Researcher: This site on a KEOPS complex subunit poses a mixed chemical problem: strands with polar backbone groups lie beside helices where greasy side chains mingle with charged ones. A binder has to make up for the water it displaces from the polar groups.

The target sequence is: MLIPRIGLGDDCMNPIECEILWTGDSERAQSLLSAIAPDDPDSFVAEIVQISEGNAELQIVVKGESLRSVRATVDDILACLGAAESTLDAVNDS

The starting minibinder, 65 residues long, is: QSLLRRLGYAARFRYRREGATRSLTLDRERGNVLSIRFTGVESEADYMRFLDEIAERYVRAMAAA

This is the structural model for those sequences.
């Protein structure tokens, strides 16, 4: 049995993938997308999907061959999202 | 509960062994939802620790701004 059904990491066509889905206000989603827009689009893919009037989902997909690489990219994205949300919250309160 | 609750987030952790999917859901007080899913990972214990570390980093980023 060369490829067990339990999906161990011996399949080279099975890269590690992380999906990050943010749902909320459409205008905020666009601001968040702008804050994380990559200089290198091969690092991750991000797009906005409208759900309804004024409500959207920011979809981010990170792929990589190692958990370390994917984790590093995900950590950076989440830090940017967190900082951007805090900034937007502060501006809106003014 | 976690530091996330004090900053207005409710964190929910969902783990699925079938299909090798793990997820973390962070839910803001105002209805914003952040969902994180991984595929292709073999060790559930490593991913539980990994998800906790990610949640903590996100909370720190929110607090530092």
């Amino acid at each position: 049995m060369l490829i067990p059904r339990i999906g161990l990491g011996d399949d080279c066509m099975n890269p590690i993938e992380c999906e990050i889905l943010w749902t909320g206000d459409s205008e905020r989603a666009q601001s968040l997308l702008s804050a994380i827009a990559p200089d290198d689009p091969d690092s991750f893919v991000a797009e906005i999907v409208q759900i309804s009037e004024g409500n959207a989902e920011l979809q981010i997909v990170v792929k990589g061959e190692s958990l370390r690489s994917v984790r590093a990219t995900v950590d950076d994205i989440l830090a940017c999202l967190g900082a951007a949300e805090s900034t937007l919250d502060a501006v809106n309160d003014s | 509960q976690s530091l996330l609750r004090r900053l207005g987030y409710a964190a929910r952790f969902r783990y699925r062994r079938e299909g090798a999917t793990r997820s973390l859901t962070l839910d803001r007080e105002r209805g914003n939802v952040l969902s994180i899913r991984f595929t292709g990972v073999e060790s559930e214990a490593d991913y539980m620790r990994f998800l906790d570390e990610i949640a903590e980093r996100y909370v720190r980023a929110m607090a530092a701004a």

What are the comparisons based on?

Modeller: Every complex here is a computed model, and every binding outcome is predicted from it rather than measured. Each mutant is compared with the parent, the best design so far, and edits are always in the binder.

Researcher: What happens with S to T at position 35 and I to A at position 54?

Modeller: This mutant comes out far ahead in the prediction and becomes the parent. The start has no reliable placement on the target. Now T35, in strand 3, hydrogen bonds backbone to backbone with target L21 and rests against it, while A54, in helix 2, just grazes target L78. Branched threonine may favor the strand, and alanine may relieve crowding, but their shares cannot be separated.

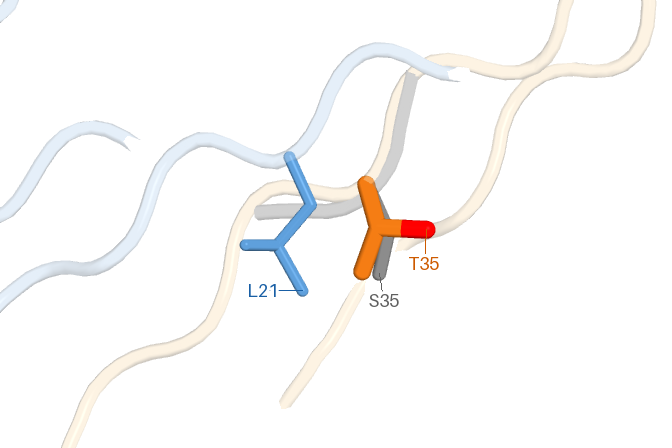
S to T at position 35 beside target L21, with the old side chain gray, the new one orange and target residues blue. Each close-up shows one of several predicted models, with close polar atoms joined by dashes; a bond that most other predictions lack is treated as absent in the text.

Researcher: And L to I at position 34 with Y to I at position 58?

Modeller: The pair falls far behind, so the parent stays. In the parent, L34 in strand 3 lies against target W22, and Y58 in helix 2 covers target L78, L81 and G82 while hydrogen bonding to E85. The mutant has no dependable pose. Isoleucine lacks tyrosine's reach and hydroxyl, a plausible cost, though either edit could be responsible.

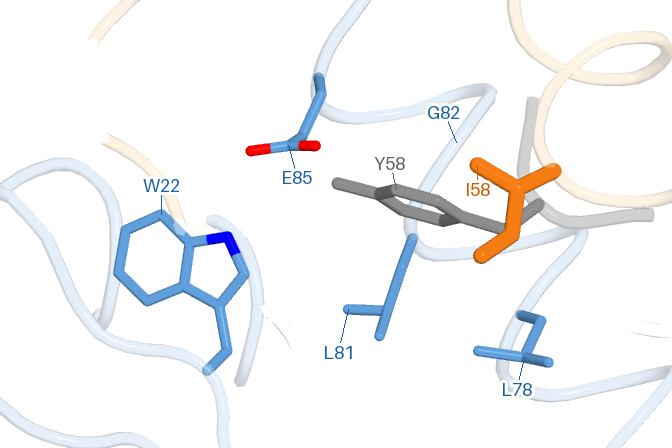
Y to I at position 58, with target W22, L78, L81, G82 and E85.

Researcher: What about R to E at position 37?

Modeller: It lands far behind and is dropped. R37, in strand 3, pairs its backbone with target E19, lies along that residue and forms a salt bridge to it. With glutamate, the model cannot place the binder with confidence, probably because attraction turns into repulsion just where the strands join.

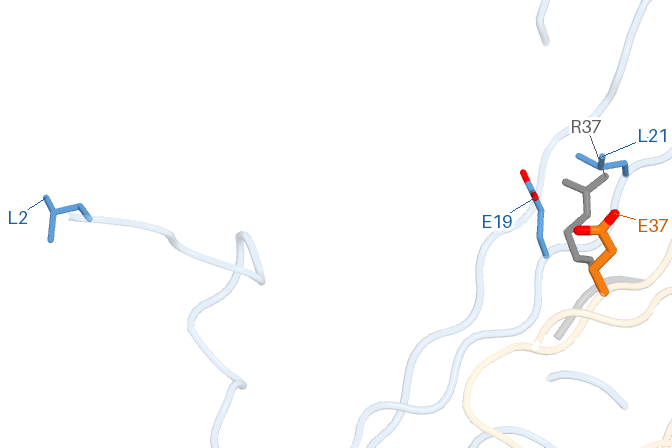
R to E at position 37, with target L2, E19 and L21.

Researcher: How does E to D at position 53 fare?

Modeller: About level in the prediction, so E53 stays. This helix 2 glutamate forms a salt bridge with target R71. Aspartate keeps the bridge and also presses against the arginine, so the shorter acid seems to reach well enough.

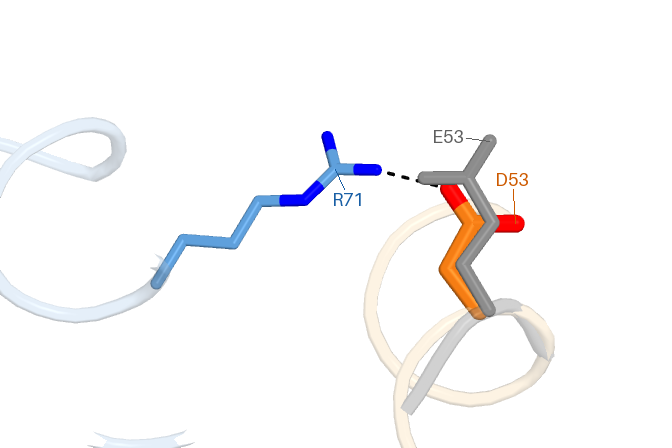
E to D at position 53, with target R71.

Researcher: And R to V at position 57?

Modeller: Valine comes out ahead and is carried forward. R57, in helix 2, touches target D75 and forms a salt bridge to it, but also sits near the positive target R71. V57 gives up the bridge, removes that like-charge pairing and nestles against target D75, L78 and A79. Nonpolar packing and less repulsion apparently outweigh the ion pair.

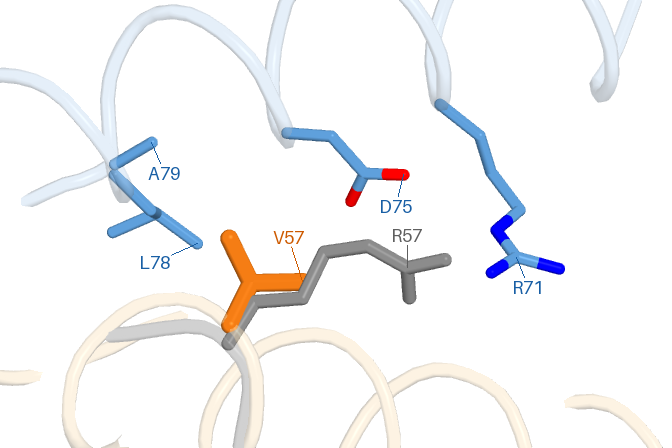
R to V at position 57, with target R71, D75, L78 and A79.

Researcher: What of G to S at position 40 with Y to E at position 58?

Modeller: That mutant finishes far behind, and neither edit is kept. In the parent, loop residue G40 only brushes target P15 and I16, while Y58 spreads over target L78, L81, G82 and E85. No trustworthy pose remains after the edits. Glutamate would put an acid beside target E85, tyrosine's hydrogen-bond partner, though losing glycine's flexibility may also matter.

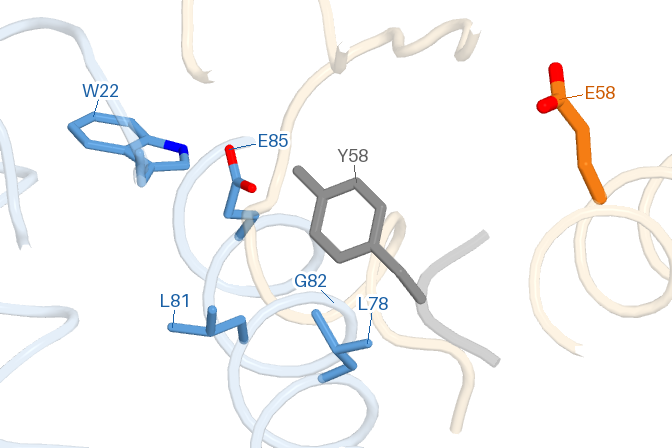
Y to E at position 58, laid onto the parent's pose, with target W22, L78, L81, G82 and E85.

Researcher: What does V to N at position 33 do?

Modeller: The prediction is essentially unchanged, and the parent keeps valine. Either residue in this strand 3 position hydrogen bonds to the backbone of target T23. The bond uses the binder's main chain, which may explain why the side chain matters little.

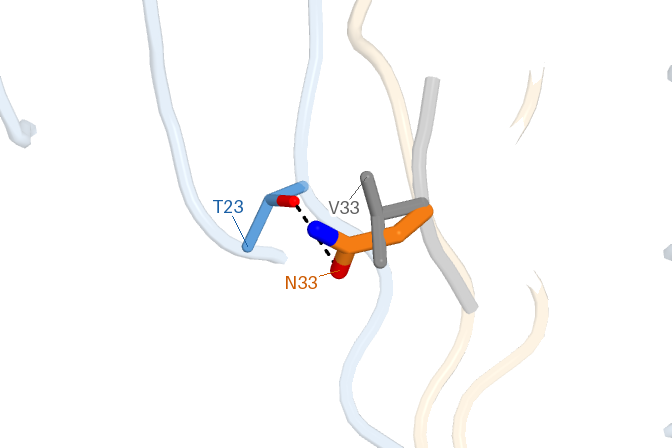
V to N at position 33, with target T23.

Researcher: And R to Y at position 28?

Modeller: It comes out behind and is set aside. The binder's R28, in strand 2, forms salt bridges with target E85 and D89, although it lies near the target's own R28. Tyrosine offers only a hydrogen bond to E85, and binder M62 stops packing against target S86. Those losses may outweigh the relief from repulsion, without showing that arginine is required.

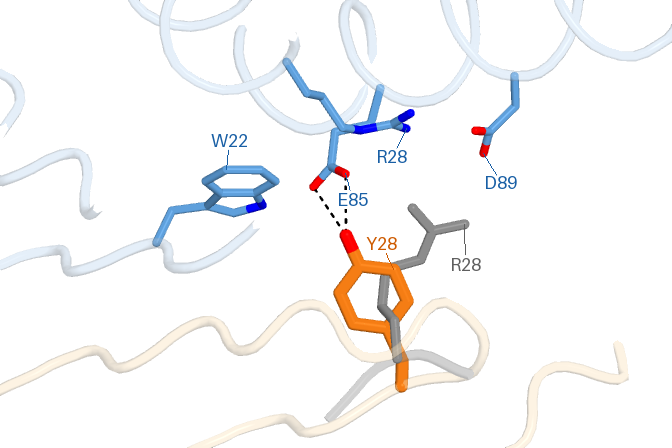
R to Y at position 28, with target W22, R28, E85 and D89.

Researcher: How about V to I at position 33 with A to F at position 61?

Modeller: The two together roughly tie with the parent, which stays. I33 retains the backbone bond to target T23. F61, in helix 2, meets target A79 and G82 just as alanine does, so the ring finds no new partner. Elsewhere, binder R49 comes close to the like-charged target R71.

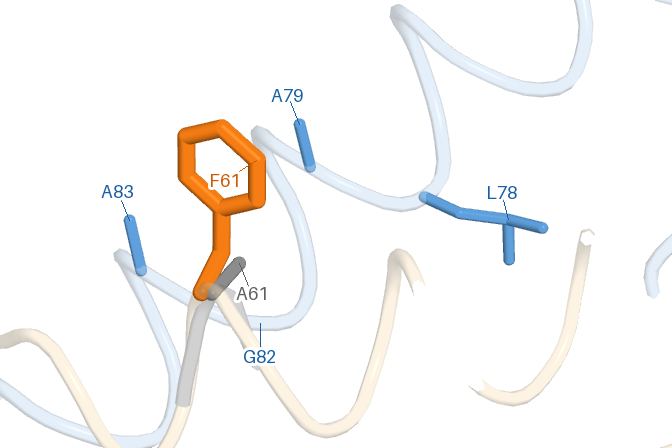
A to F at position 61, with target L78, A79, G82 and A83.

Researcher: And I to A at position 36 with A to L at position 54?

Modeller: Far behind in the prediction, so both are discarded. In the parent, I36 from strand 3 leans on target L78, which A54 approaches from helix 2. Moving the bulk from strand to helix leaves the binder without a credible placement. A cavity at 36, crowding at 54 or both could be the cause.

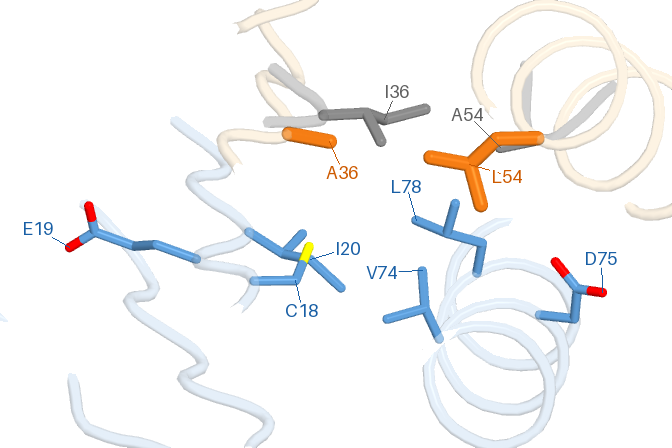
I to A at position 36 and A to L at position 54, with target C18, E19, I20, V74, D75 and L78.

Researcher: What about Y to I at position 58 with M to N at position 62?

Modeller: This mutant trails by a wide margin and is not kept. I58 holds on to target L78 but loses L81, G82 and E85, including the hydrogen bond. M62, also in helix 2, contacts target G82, E85 and S86, with a backbone hydrogen bond to S86, whereas N62 reaches only G82. Binder F50 picks up target V74, but that seems too little to offset the thinner coverage of the target helix.

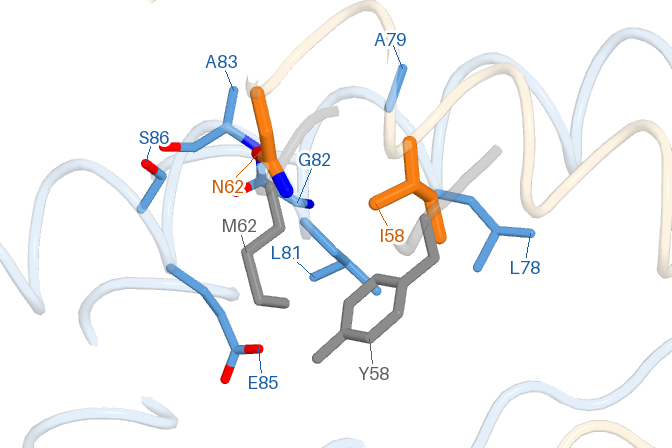
Y to I at position 58 and M to N at position 62, with target L78, A79, L81, G82, A83, E85 and S86.

Researcher: What happens with E to I at position 53?

Modeller: Isoleucine comes out behind, so glutamate remains. The salt bridge to target R71 gives way to glancing contact with R71 and D75. Binder F38 and F50 gain target I16 and V74, respectively, while Y58 and M62 lose packing against target E85 and S86. A weaker hold on R71, or the accompanying shifts, may explain it.

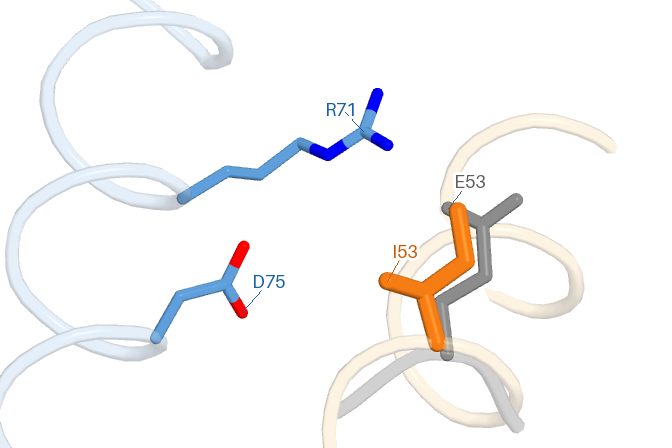
E to I at position 53, with target R71 and D75.

Researcher: And R to D at position 28 with F to Y at position 38?

Modeller: The prediction puts this pair ahead, and both edits enter the parent. D28 loses the salt bridges to target E85 and D89 and has no consistent partner. Y38, in strand 3, sits against target C18 as phenylalanine does, and binder M62 loses its packing with target S86. These contacts do not explain the gain, and neither edit can be credited alone.

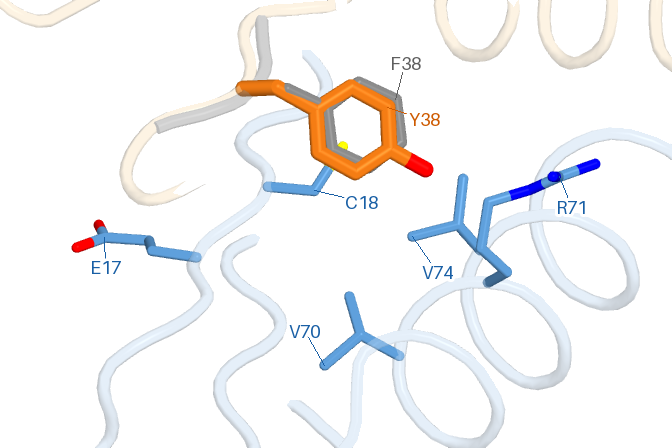
F to Y at position 38, with target E17, C18, V70, R71 and V74.

Researcher: What of G to A at position 31 with F to Y at position 50?

Modeller: They fall behind, leaving the parent as it is. In strand 3, A31 adds a faint touch of target G24 to glycine's faint touch of T23. In helix 2, Y50 keeps phenylalanine's contacts with target L67 and R71. Binder T35 no longer rests on target L21, which may contribute, but the cause is unclear.

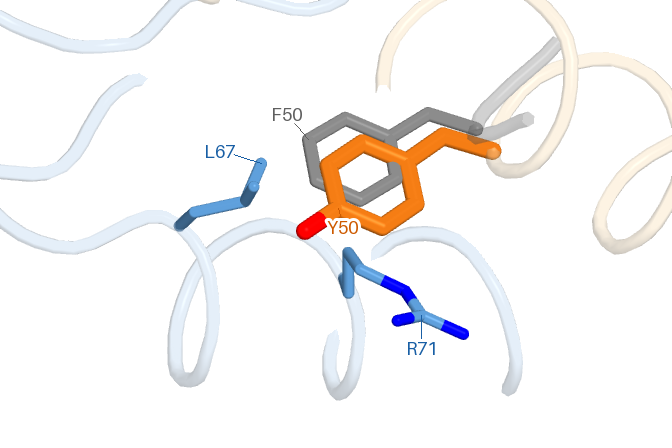
F to Y at position 50, with target L67 and R71.

Researcher: How does Y to L at position 38 fare?

Modeller: Leucine moves ahead in the prediction and joins the parent. It still contacts target C18, and the differences lie around it: binder V41 and D46 now reach target L67, and F50 reaches C18, although I36 leaves target L78. The smaller side chain plausibly lets its neighbors settle closer.

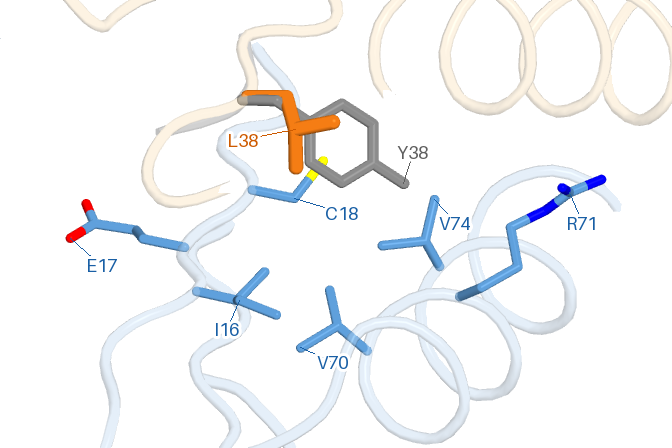
Y to L at position 38, with target I16, E17, C18, V70, R71 and V74.

Researcher: And M to L at position 62?

Modeller: It comes out about even, so methionine stays. Leucine preserves the contacts with target G82 and E85 and the backbone hydrogen bond to S86, and adds packing against S86. A nonpolar side chain of similar size appears to serve equally well.

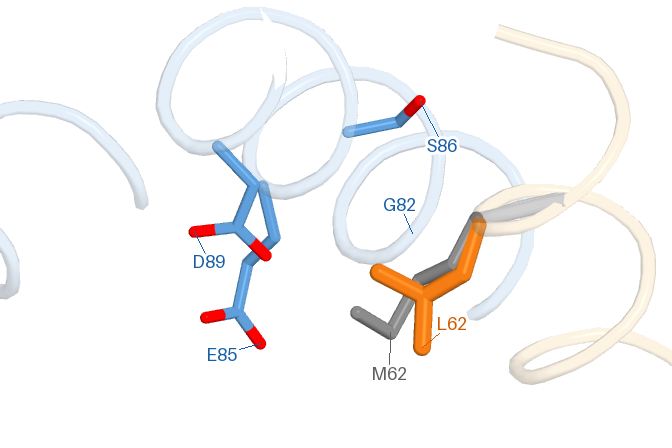
M to L at position 62, with target G82, E85, S86 and D89.

Researcher: What about R to K at position 30 with R to D at position 37?

Modeller: This mutant ends up far behind and is dropped. The parent's loop residue R30 forms a salt bridge with target D89, near target R28, and R37 forms one with target E19. The mutant's placement is too uncertain to read contacts from. Lysine conserves the charge while aspartate reverses it, so position 37 is the likelier culprit, given that glutamate there is damaging by itself.

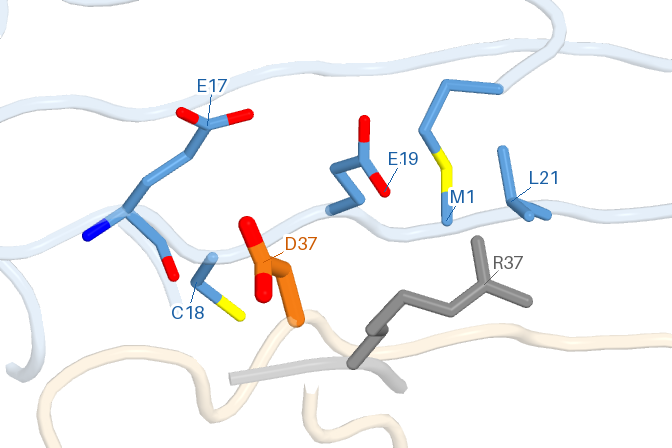
R to D at position 37, laid onto the parent's pose, with target M1, E17, C18, E19 and L21.

Researcher: What does E to M at position 53 do?

Modeller: Methionine draws roughly level and is not adopted. In this parent E53 both lies against target R71 and forms a salt bridge to it. M53 keeps only the packing, and binder V41 loses target L67. With aspartate also level and isoleucine behind, albeit on earlier parents, solid contact with R71 seems to matter more than charge.

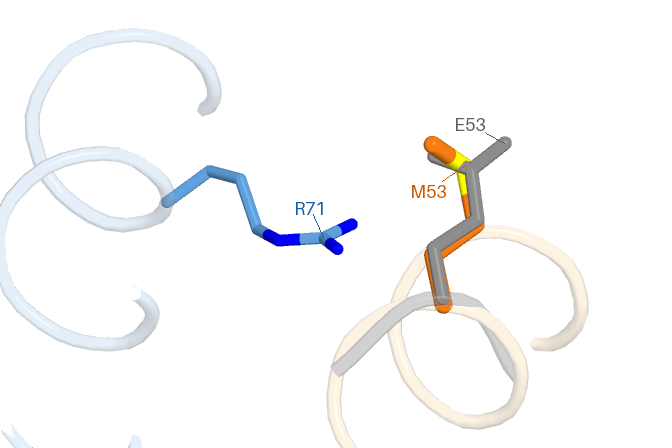
E to M at position 53, with target R71.

Researcher: And G to I at position 40 with V to Y at position 41?

Modeller: These loop edits come out far behind, and the parent stands. G40 skims target P15 and I16, whereas I40 skims P15 and L67. Position 41 switches from target L67 to P15. Binder L38 moves from target C18 to L67, D46 loses L67, and D28 is no longer near target E85. The added bulk seems to rearrange this end of the interface, though neither edit is isolated.

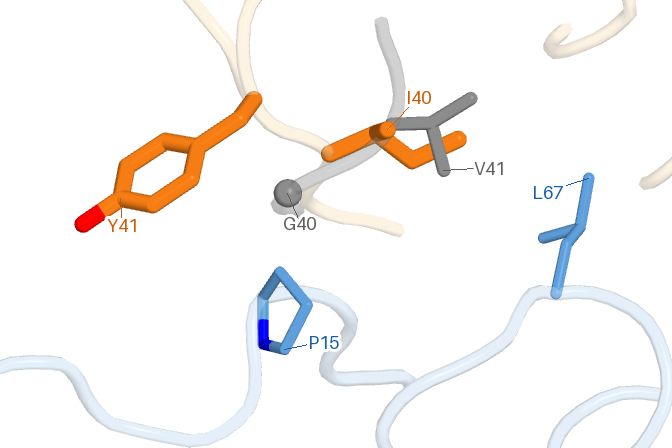
G to I at position 40 and V to Y at position 41, with the parent laid onto the mutant's pose, beside target P15 and L67.

Researcher: Which design is best overall?

Modeller: The one carrying R to D at position 28, S to T at position 35, F to L at position 38, I to A at position 54 and R to V at position 57. It comes out far ahead of the start, with a confidently predicted interface.

Its sequence is: QSLLRRLGYAARFRYRREGATRSLTLDDERGNVLTIRLTGVESEADYMRFLDEAAEVYVRAMAAA

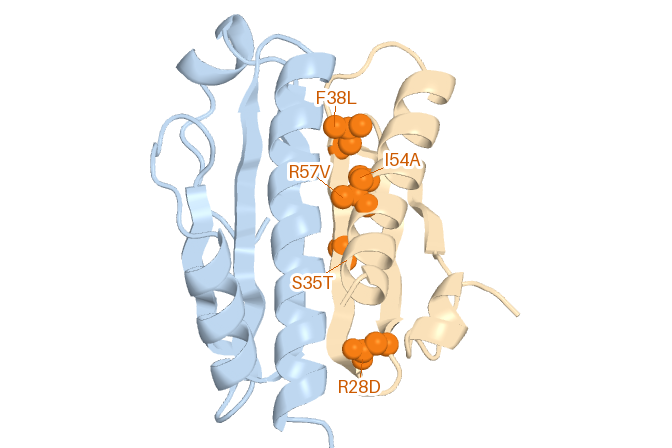
The whole final complex, with the target pale blue, the binder pale orange and side chains that differ from the start as orange spheres.

Researcher: So what does this target want from a binder?

Modeller: The predictions favor a paired strand beside a closely packed helix. Binder positions 33, 35, 37 and 39 hydrogen bond to the backbones of target T23, L21, E19 and E17. Position 33 accepts varied side chains, while 37 favors arginine over an acid. L34 meets target W22, T35 meets L21, and at 38, against C18, leucine is preferred to tyrosine.

Along the helix, the favored design sets F50 among target C18, L67, V70, R71 and V74, and an acid or methionine at 53 engages R71. Valine suits 57, tyrosine at 58 spans target L78 to E85, and methionine or leucine suits 62.

The predictions argue most directly against glutamate at 37, arginine at 57, isoleucine at 53 and tyrosine at 28. From paired edits, and so less certainly, they also discourage replacing the ring at 58, shifting bulk from 36 to 54, and enlarging the loop residues at 40 and 41.